Shaping an antibody interface against a cupin

The target was a cupin from Alphaproteobacteria, a member of a family known for its β-barrel fold. Its site combined strands with exposed loops, and the binder was an antibody Fv.

Target sequence: MARVYQREDWARHPTRQSGEWEGGEANVTVILHDSVDAGAGPRLHTHPYPETFIIEAGRAVFTVGDEELEAGPGQILVVPANTPHKFRTLGPMKSIHIHANPKFDTRWLE

Starting binder: VH: QVQLVQSGAEVKKPGASVKVSCKAFGYTSTDNVNHWVRQAPGQGLEWVGWIDLYDGITRYAQKFQGRVTMTRDTSISTAYMELSRLRSDDTAVYYCARPYFIEIDGDDSWGQGTMVTVSS VL: DIQMTQSPSSVSASVGDRVTIACQASQYKKNWLNWYQQRPGKAPQLLIYKEDNLDSGVPSRFSGSGSGTDFTLTINSLQPEDFATYYCQQYTSDGMTFGGGTKLEIK

Backbone model:
């Protein structure tokens, strides 16, 4: 049977489509990212699974291992398992971050 | 990591107003909501309200409707809470706080608190 | 709105003891319950997020668990620095809700 999750089950922002959803049996976990500022983003970290970033709008600079790269609309960035990474937005950005895991598993390095 | 620094202690008479500021330092969170929480001496934590720093939308706890106003100045990364028609039972430490988002920021942040004393 | 009831309101214990603090929420929201520690004269500090995850730098003697609407904070091998008041907390789309707090006193 299909499951419908309401905004109140995942949203972390009162009005924007920003939040976090642990998929469980869906076998993925998702961040819905909707930020309005430049310079937003997490500290350096790893996951024991790959993470896929789907950029719908805006741009960010990603640190992935020893590389820095800029990603923007229409691009998909995949960070391999156990690879240190972070990003910083260059302005407003909308993206979907897919964790290949039923729940979050994050090791902070910074 | 965001640090929140609040304005200094205030002493007010009943019926006055107080405006407390909360300035953010450090990197920007993707959640731009700033909460205000107070704690009367010897008492627990009481939520006052929040403001979205980007668009200025607010929500206030029912207890404070009509007496609290939250504003912001994004050019200096500062949120404000103003409480009017002060009573002696408004004496409390007032905290600003930003919500926890582990996968975005790794930390939630609280200001150091601002003591507001209301006495005759 | 979510109502949260903490128990006990205070507890006295000795260094080395195991202490358990309970929080009952009026509604179940998976992964929305947090625990805060507040030392005298200080702002609250996040201790445990999403029911059972330790915040960075929190000693492993702290743990959280939950079943349905019933949640617990456990401190194994109590240390002198654990003297504080502990609050359960949930975020909602409308704000924050706190439990009434549990004051932990060291004998």
């Amino acid at each position: 049977m299909a499951r419908v999750y309401q905004r109140e089950d995942w949203a972390r922002h009162p009005t924007r489509q920003s939040g976090e959803w642990e998929g469980g049996e869906a076998n993925v976990t998702v961040i819905l990212h909707d930020s309005v500022d430049a310079g937003a983003g997490p500290r350096l970290h790893t996951h024991p699974y790959p993470e896929t970033f789907i950029i719908e709008a805006g741009r960010a600079v990603f640190t992935v291992g020893d590389e820095e790269l800029e990603a923007g609309p229409g691009q998909i960035l995949v960070v391999p398992a156990n690879t240190p990474h972070k990003f910083r937005t260059l302005g407003p950005m909308k993206s979907i971050h897919i964790h290949a895991n039923p729940k979050f598993d994050t090791r902070w390095l910074e | 990591q965001v640090q929140l620094v609040q304005s200094g202690a205030e002493v007010k008479k009943p019926g006055a107003s107080v405006k407390v500021s909360c300035k953010a330092f450090g990197y920007t969170s993707t959640d731009n909501v700033n909460h205000w929480v107070r704690q009367a001496p010897g008492q627990g934590l009481e939520w006052v309200g929040w403001i979205d720093l980007y668009d200025g939308i607010t929500r206030y706890a029912q207890k404070f409707q009509g007496r609290v106003t939250m504003t912001r100045d994004t050019s200096i990364s500062t949120a404000y809470m103003e409480l009017s028609r002060l009573r002696s039972d408004d004496t409390a430490v007032y905290y600003c706080a930003r919500p926890y988002f582990i996968e975005i920021d790794g930390d939630d942040s609280w200001g150091q608190g601002t003591m507001v004393t209301v006495s005759s | 709105d979510i109502q949260m009831t903490q128990s006990p309101s205070s507890v006295s214990a000795s260094v080395g003891d195991r202490v358990t603090i309970a929080c009952q929420a009026s509604q179940y929201k998976k992964n929305w319950l947090n625990w805060y520690q507040q030392r005298p004269g200080k702002a609250p500090q996040l201790l445990i997020y999403k029911e059972d995850n330790l915040d960075s730098g929190v000693p492993s003697r702290f743990s959280g668990s939950g079943s349905g609407t019933d949640f617990t904070l456990t401190i194994n091998s109590l240390q002198p620095e654990d003297f504080a008041t502990y609050y359960c907390q949930q975020y909602t789309s409308d704000g924050m809700t706190f439990g009434g707090g549990t004051k932990l006193e060291i004998k």

All structures and binding effects were predicted by computation, not measured. Binder residues carry H: for the heavy chain or L: for the light chain, and target residues have no prefix. Numbering is sequential along each chain, not by an antibody scheme.

Round 1 combined H:S29H and H:D107Y, and predicted binding was about unchanged. In CDR-H1, histidine lay against Gly39 and Ala40, where serine had only grazed Ala40. In CDR-H3, tyrosine reached Arg43, whereas aspartate had lacked a steady partner. Extra contact brought no clear benefit, so the start was retained.

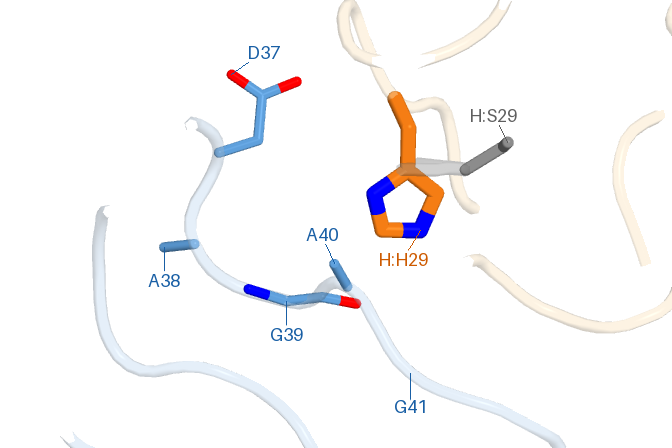
H:S29H near Gly39 and Ala40, with the old binder laid onto the new pose (old side chain gray, new orange, target residues blue). In every panel, a dashed line is a polar contact in that particular model; the text counts only contacts that most of the models share.

In round 2, H:G106P with L:K50H ranked better. Proline nestled against Pro42 and Arg43 and made a backbone hydrogen bond to Arg43, which glycine had merely brushed. In CDR-L2, histidine traded lysine's Glu20 salt bridge for a hydrogen bond and met Phe104, perhaps also easing repulsion from Arg12. Both edits were kept, their contributions unresolved.

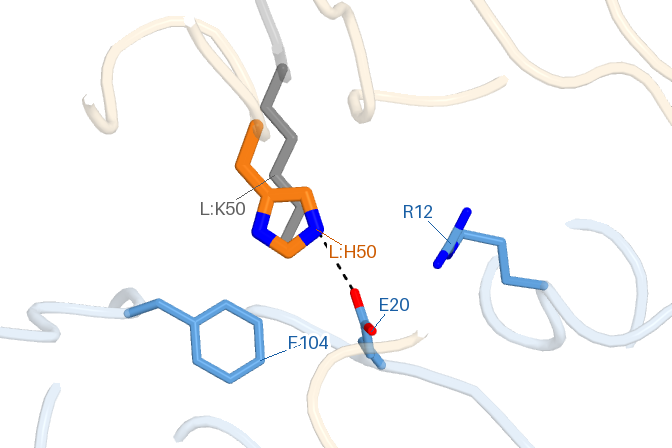
L:K50H beside Arg12, Glu20 and Phe104.

Round 3 paired H:Y100S with L:H50K and came out behind in the prediction. Serine preserved tyrosine's backbone hydrogen bond to Arg12, but lysine lost the Glu20 bond and only skimmed Glu22 and Phe104. The binder shifted, and either edit could have been responsible.

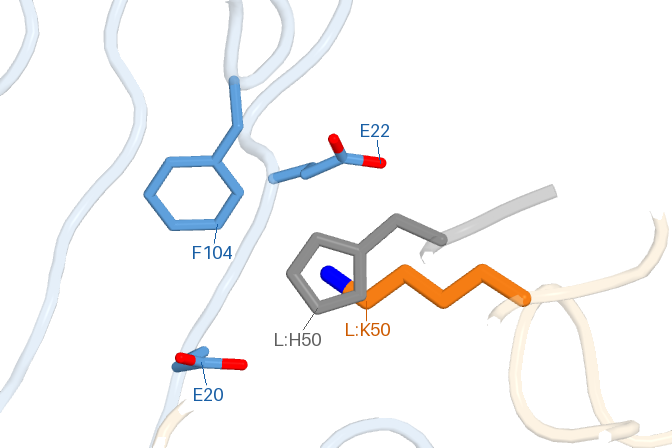
L:H50K with Glu20, Glu22 and Phe104.

For H:D31H and H:Y100W in round 4, the predicted effect was strongly negative. H:Asp31 had formed a salt bridge with Arg16 and hydrogen bonds to the Val36 and Asp37 backbone, while H:Tyr100 had bonded to Arg12. The larger rings may not have fitted, but the binder could not be placed reliably.

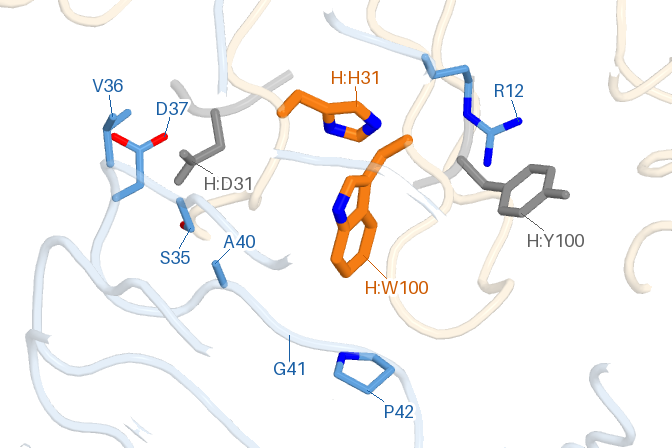
H:D31H and H:Y100W with Arg12, Ser35, Val36 and Asp37.

L:L54W, in round 5, ranked worse. The CDR-L2 leucine had scarcely reached Trp108, and tryptophan found no lasting partner. The binder moved and H:Thr30 lost its hydrogen bonds to Asp37, suggesting that a peripheral edit could disturb distant contacts.

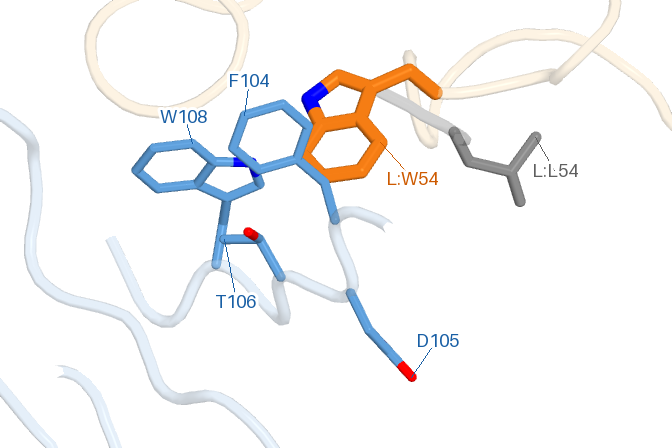
L:L54W with Phe104, Thr106 and Trp108.

Round 6 tested H:D31K alone, and predicted binding was reduced. Aspartate's network gave way to glancing contacts with Gln17 and Asp37. A long, positive side chain probably suited this spot beside Arg16 poorly.

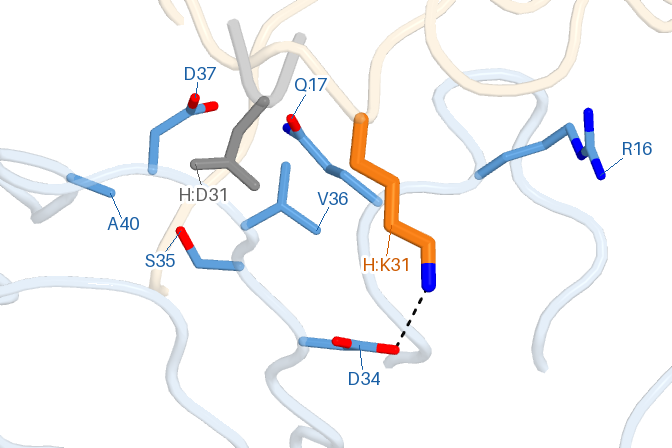
H:D31K among Arg16, Gln17 and Asp37.

With H:D31N and L:D52E, round 7 ranked about level with the best design so far and was not kept. Asparagine gave up the Arg16 salt bridge but still bonded to the Val36 and Asp37 backbone, while glutamate maintained the light chain's salt bridge to Lys103. Compact hydrogen bonding therefore seemed more important than charge at H:31.

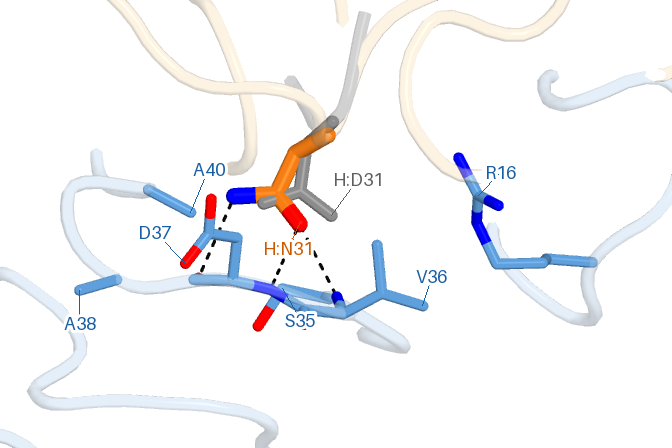
H:D31N beside Arg16, Val36 and Asp37.

Round 8's edit, H:Y27I, was inferior by the score. Both side chains only brushed Gly39, so local contacts did not explain the result. Farther away, CDR-H3 lost its bonds to Gly41 and Arg43.

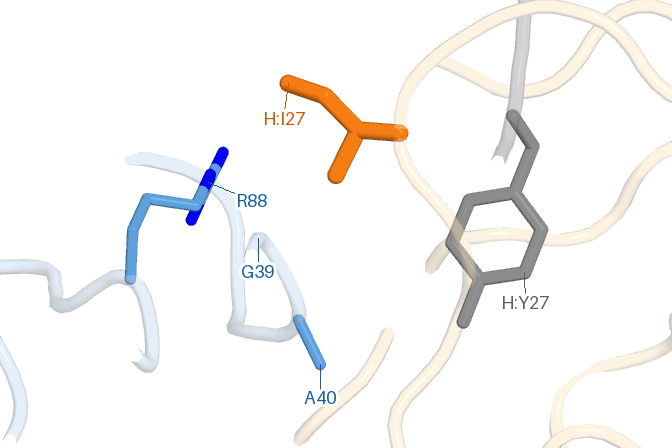
H:Y27I with Gly39, Ala40 and Arg88.

In round 9, H:Y54S had a negative predicted effect. The CDR-H2 tyrosine had rested on Val36, whereas serine just grazed Arg16. It was probably too small to cover that hydrophobic surface.

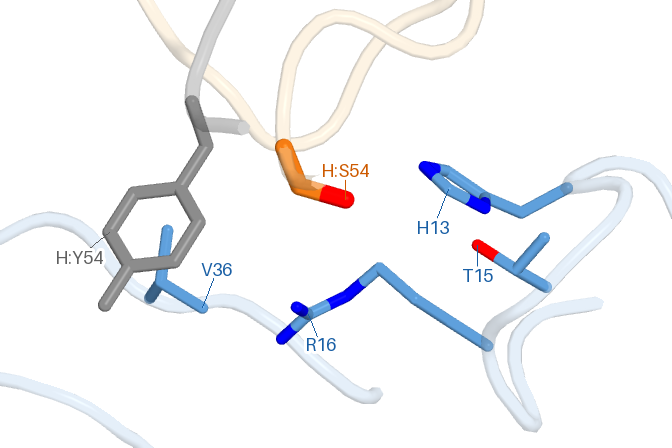
H:Y54S near Arg16 and Val36.

Round 10 joined H:F101W to H:P106G and ranked worse. Tryptophan kept phenylalanine's Arg12 contact but exchanged His13 for Ser18 and a hydrogen bond to Glu20. Glycine surrendered proline's hold on Pro42 and Arg43, possibly loosening CDR-H3. The round 2 design still stood.

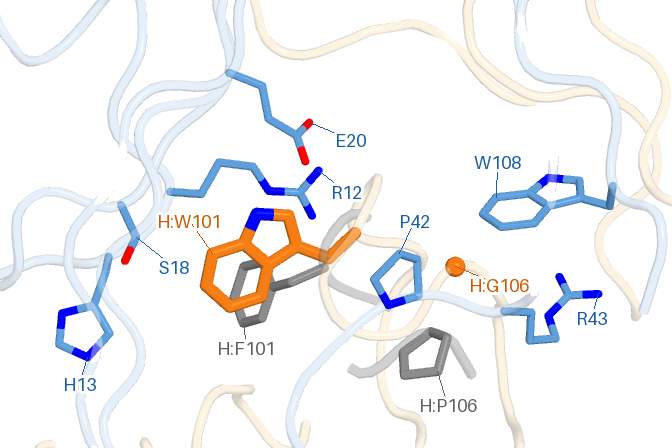
H:F101W and H:P106G with Arg12, His13, Glu20, Pro42 and Arg43.

H:D105Y improved predicted binding in round 11. This CDR-H3 aspartate had had no stable partner, while tyrosine lay against His33 and Ala40 and hydrogen-bonded to His33. A ring tipped with a hydroxyl apparently supplied both reach and polarity. The edit was carried forward.

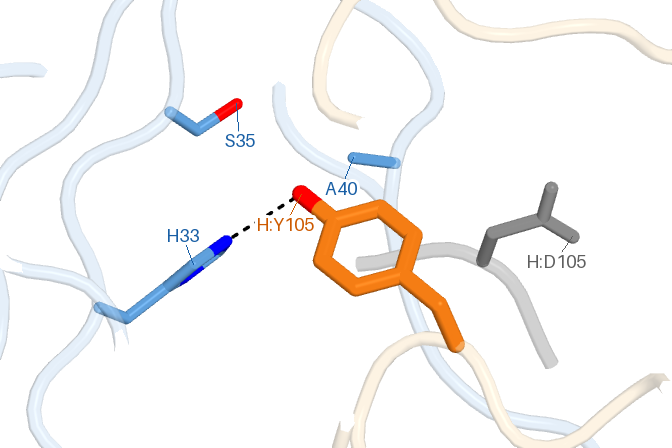
H:D105Y beside His33, Ser35 and Ala40.

Round 12 introduced H:I104W, which came out behind in the prediction. Isoleucine had occupied a pocket formed by Ile31, His33, Gly41, Phe87 and His97. Tryptophan kept only a faint contact with Ile31, and was probably too bulky to enter from this position.

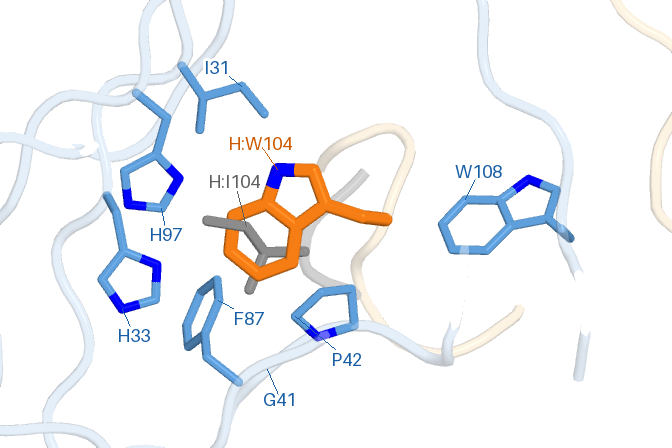
H:I104W with Ile31, His33, Phe87 and His97.

Together, H:Y27I and H:Y105R ranked far worse in round 13. H:Tyr27 had by then been hydrogen-bonding to the backbone of Ala38, Gly39 and Ala40, and H:Tyr105 to His33. Neither replacement held a steady contact, so both heavy-chain loops plausibly lost an anchor.

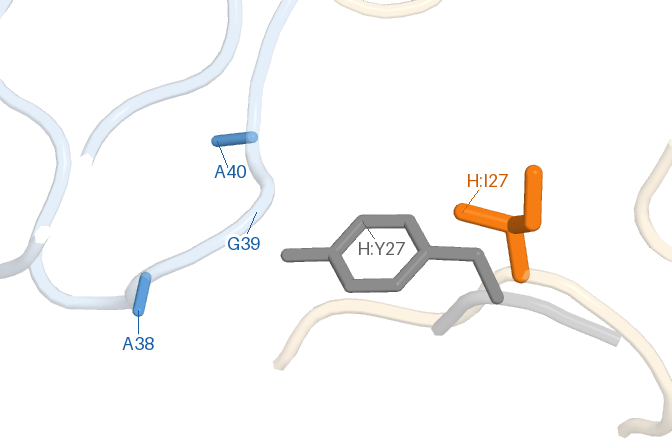
H:Y27I with Ala38, Gly39 and Ala40.

In round 14, H:Y105D with H:D107S reduced predicted binding. Aspartate at H:105 left His33 and Ala40 for Trp108 and a salt bridge with Arg43, while serine lost the bridge H:Asp107 had made there. Relocating that charge pair apparently did not make up for the missing ring.

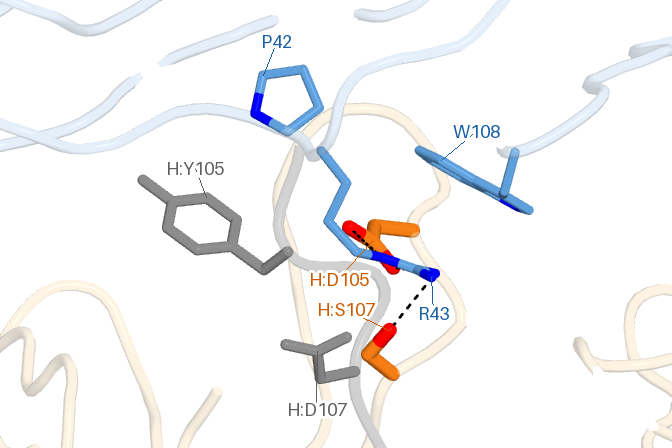
H:Y105D and H:D107S near Pro42, Arg43 and Trp108, with the old binder laid onto the new pose.

Round 15 brought H:D31T and H:P106M, a pair that was superior by the score. Threonine kept aspartate's Ser35 contact and its bond to the Val36 backbone, leaned on Arg16, and moved its own backbone bond from Arg16 to His13. Methionine lost proline's contacts with Arg43 and Trp108. As the binder shifted, CDR-H2 engaged Thr15 and H:Tyr105 sat in the pocket previously held by H:Ile104. This rearrangement may explain the gain, though neither edit was tested alone. Both were kept.

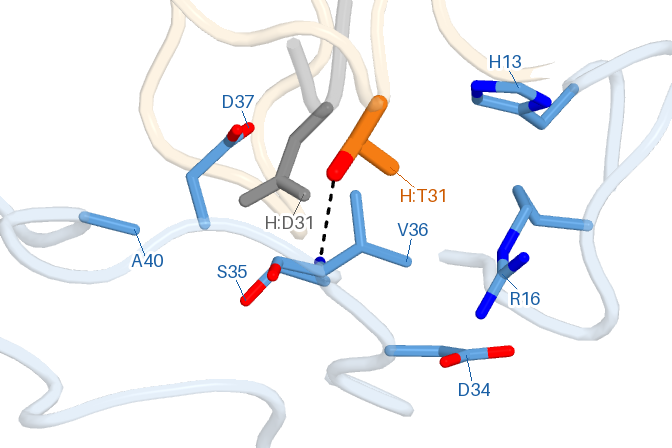
H:D31T among His13, Arg16, Ser35 and Val36.

The predicted effect of H:F101L with L:K29Y, in round 16, was strongly negative. Leucine retained Arg12 but lost the ring's contact with His13, and neighboring H:Tyr100 let go of Arg12. In CDR-L1, tyrosine touched Glu8 in place of lysine's salt bridge to Asp9. Either loss could have mattered.

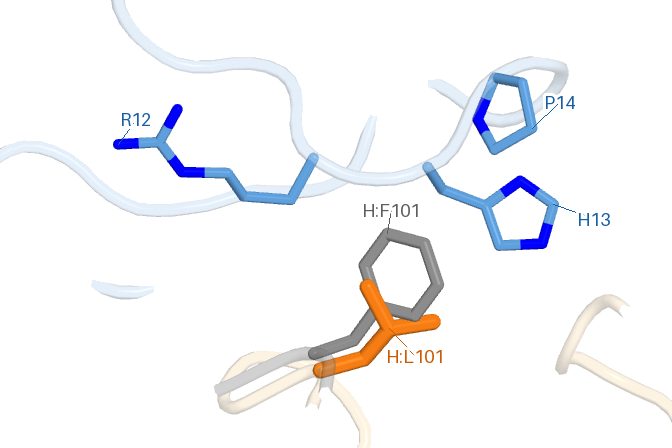
H:F101L beside Arg12, His13 and Pro14.

Round 17 applied H:T31D and H:Y105D and fell far behind in the prediction. H:Asp31 formed a salt bridge with Arg16 but sat near the like-charged Asp37. H:Asp105 paired with Arg43 instead of filling tyrosine's pocket. The new salt bridges seemingly could not replace buried packing.

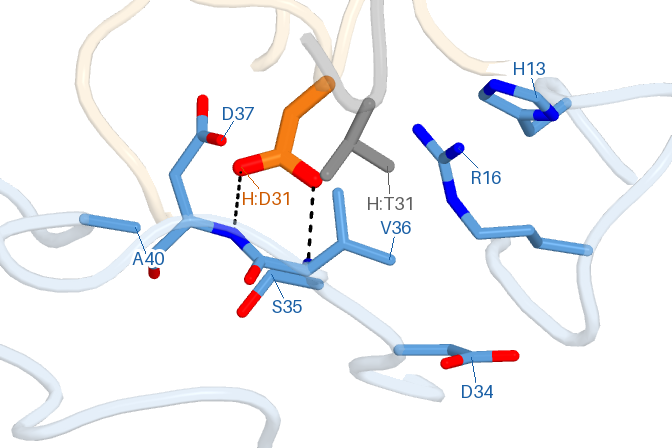
H:T31D with Arg16, Ser35, Val36 and Asp37.

In round 18, H:T31K and H:N32L ranked far worse. Lysine bonded to Asp34, abandoning threonine's partners, and leucine lost asparagine's slight contact with His13. H:Tyr27 also came off Gly39 and H:Thr30 lost its Asp37 bonds, suggesting that CDR-H1 had been displaced.

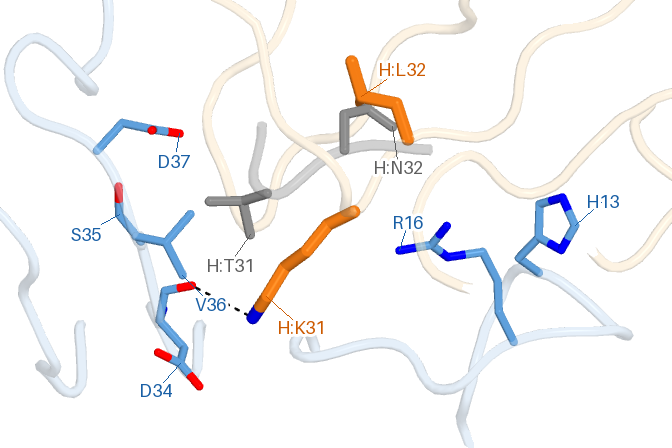
H:T31K and H:N32L with His13, Arg16, Asp34 and Asp37.

The best design overall came from round 15 and carried H:D31T, H:D105Y, H:G106M and L:K50H relative to the start. It ranked far better than the start, and its interface was predicted with confidence.

Final binder: VH: QVQLVQSGAEVKKPGASVKVSCKAFGYTSTTNVNHWVRQAPGQGLEWVGWIDLYDGITRYAQKFQGRVTMTRDTSISTAYMELSRLRSDDTAVYYCARPYFIEIYMDDSWGQGTMVTVSS VL: DIQMTQSPSSVSASVGDRVTIACQASQYKKNWLNWYQQRPGKAPQLLIYHEDNLDSGVPSRFSGSGSGTDFTLTINSLQPEDFATYYCQQYTSDGMTFGGGTKLEIK

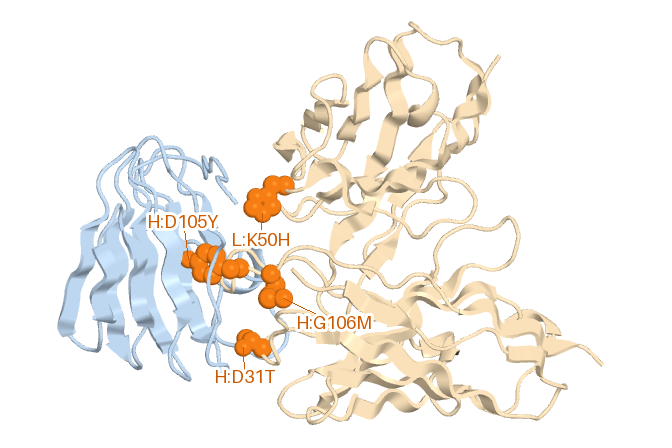
The final complex, with the target pale blue, the binder pale orange and side chains that differ from the start as orange spheres.

Against this cupin, the predictions favored an interface led by the heavy chain. In CDR-H3, they favored tyrosine at H:105, packed between Ile31, His33 and Phe87 and hydrogen-bonded to His97. In CDR-H1, they favored tyrosine at H:27 and a compact polar residue at H:31 that could bond to the Val36 backbone, and in CDR-H2, tyrosine at H:54 over Val36. On the evidence of paired edits only, they also favored H:Tyr100 and H:Phe101 around Arg12, L:His50 beside Glu20, and L:Lys29 facing Asp9. They disfavored lysine at H:31, either charge at H:105, a small serine at H:54, and tryptophan at H:104 or L:54.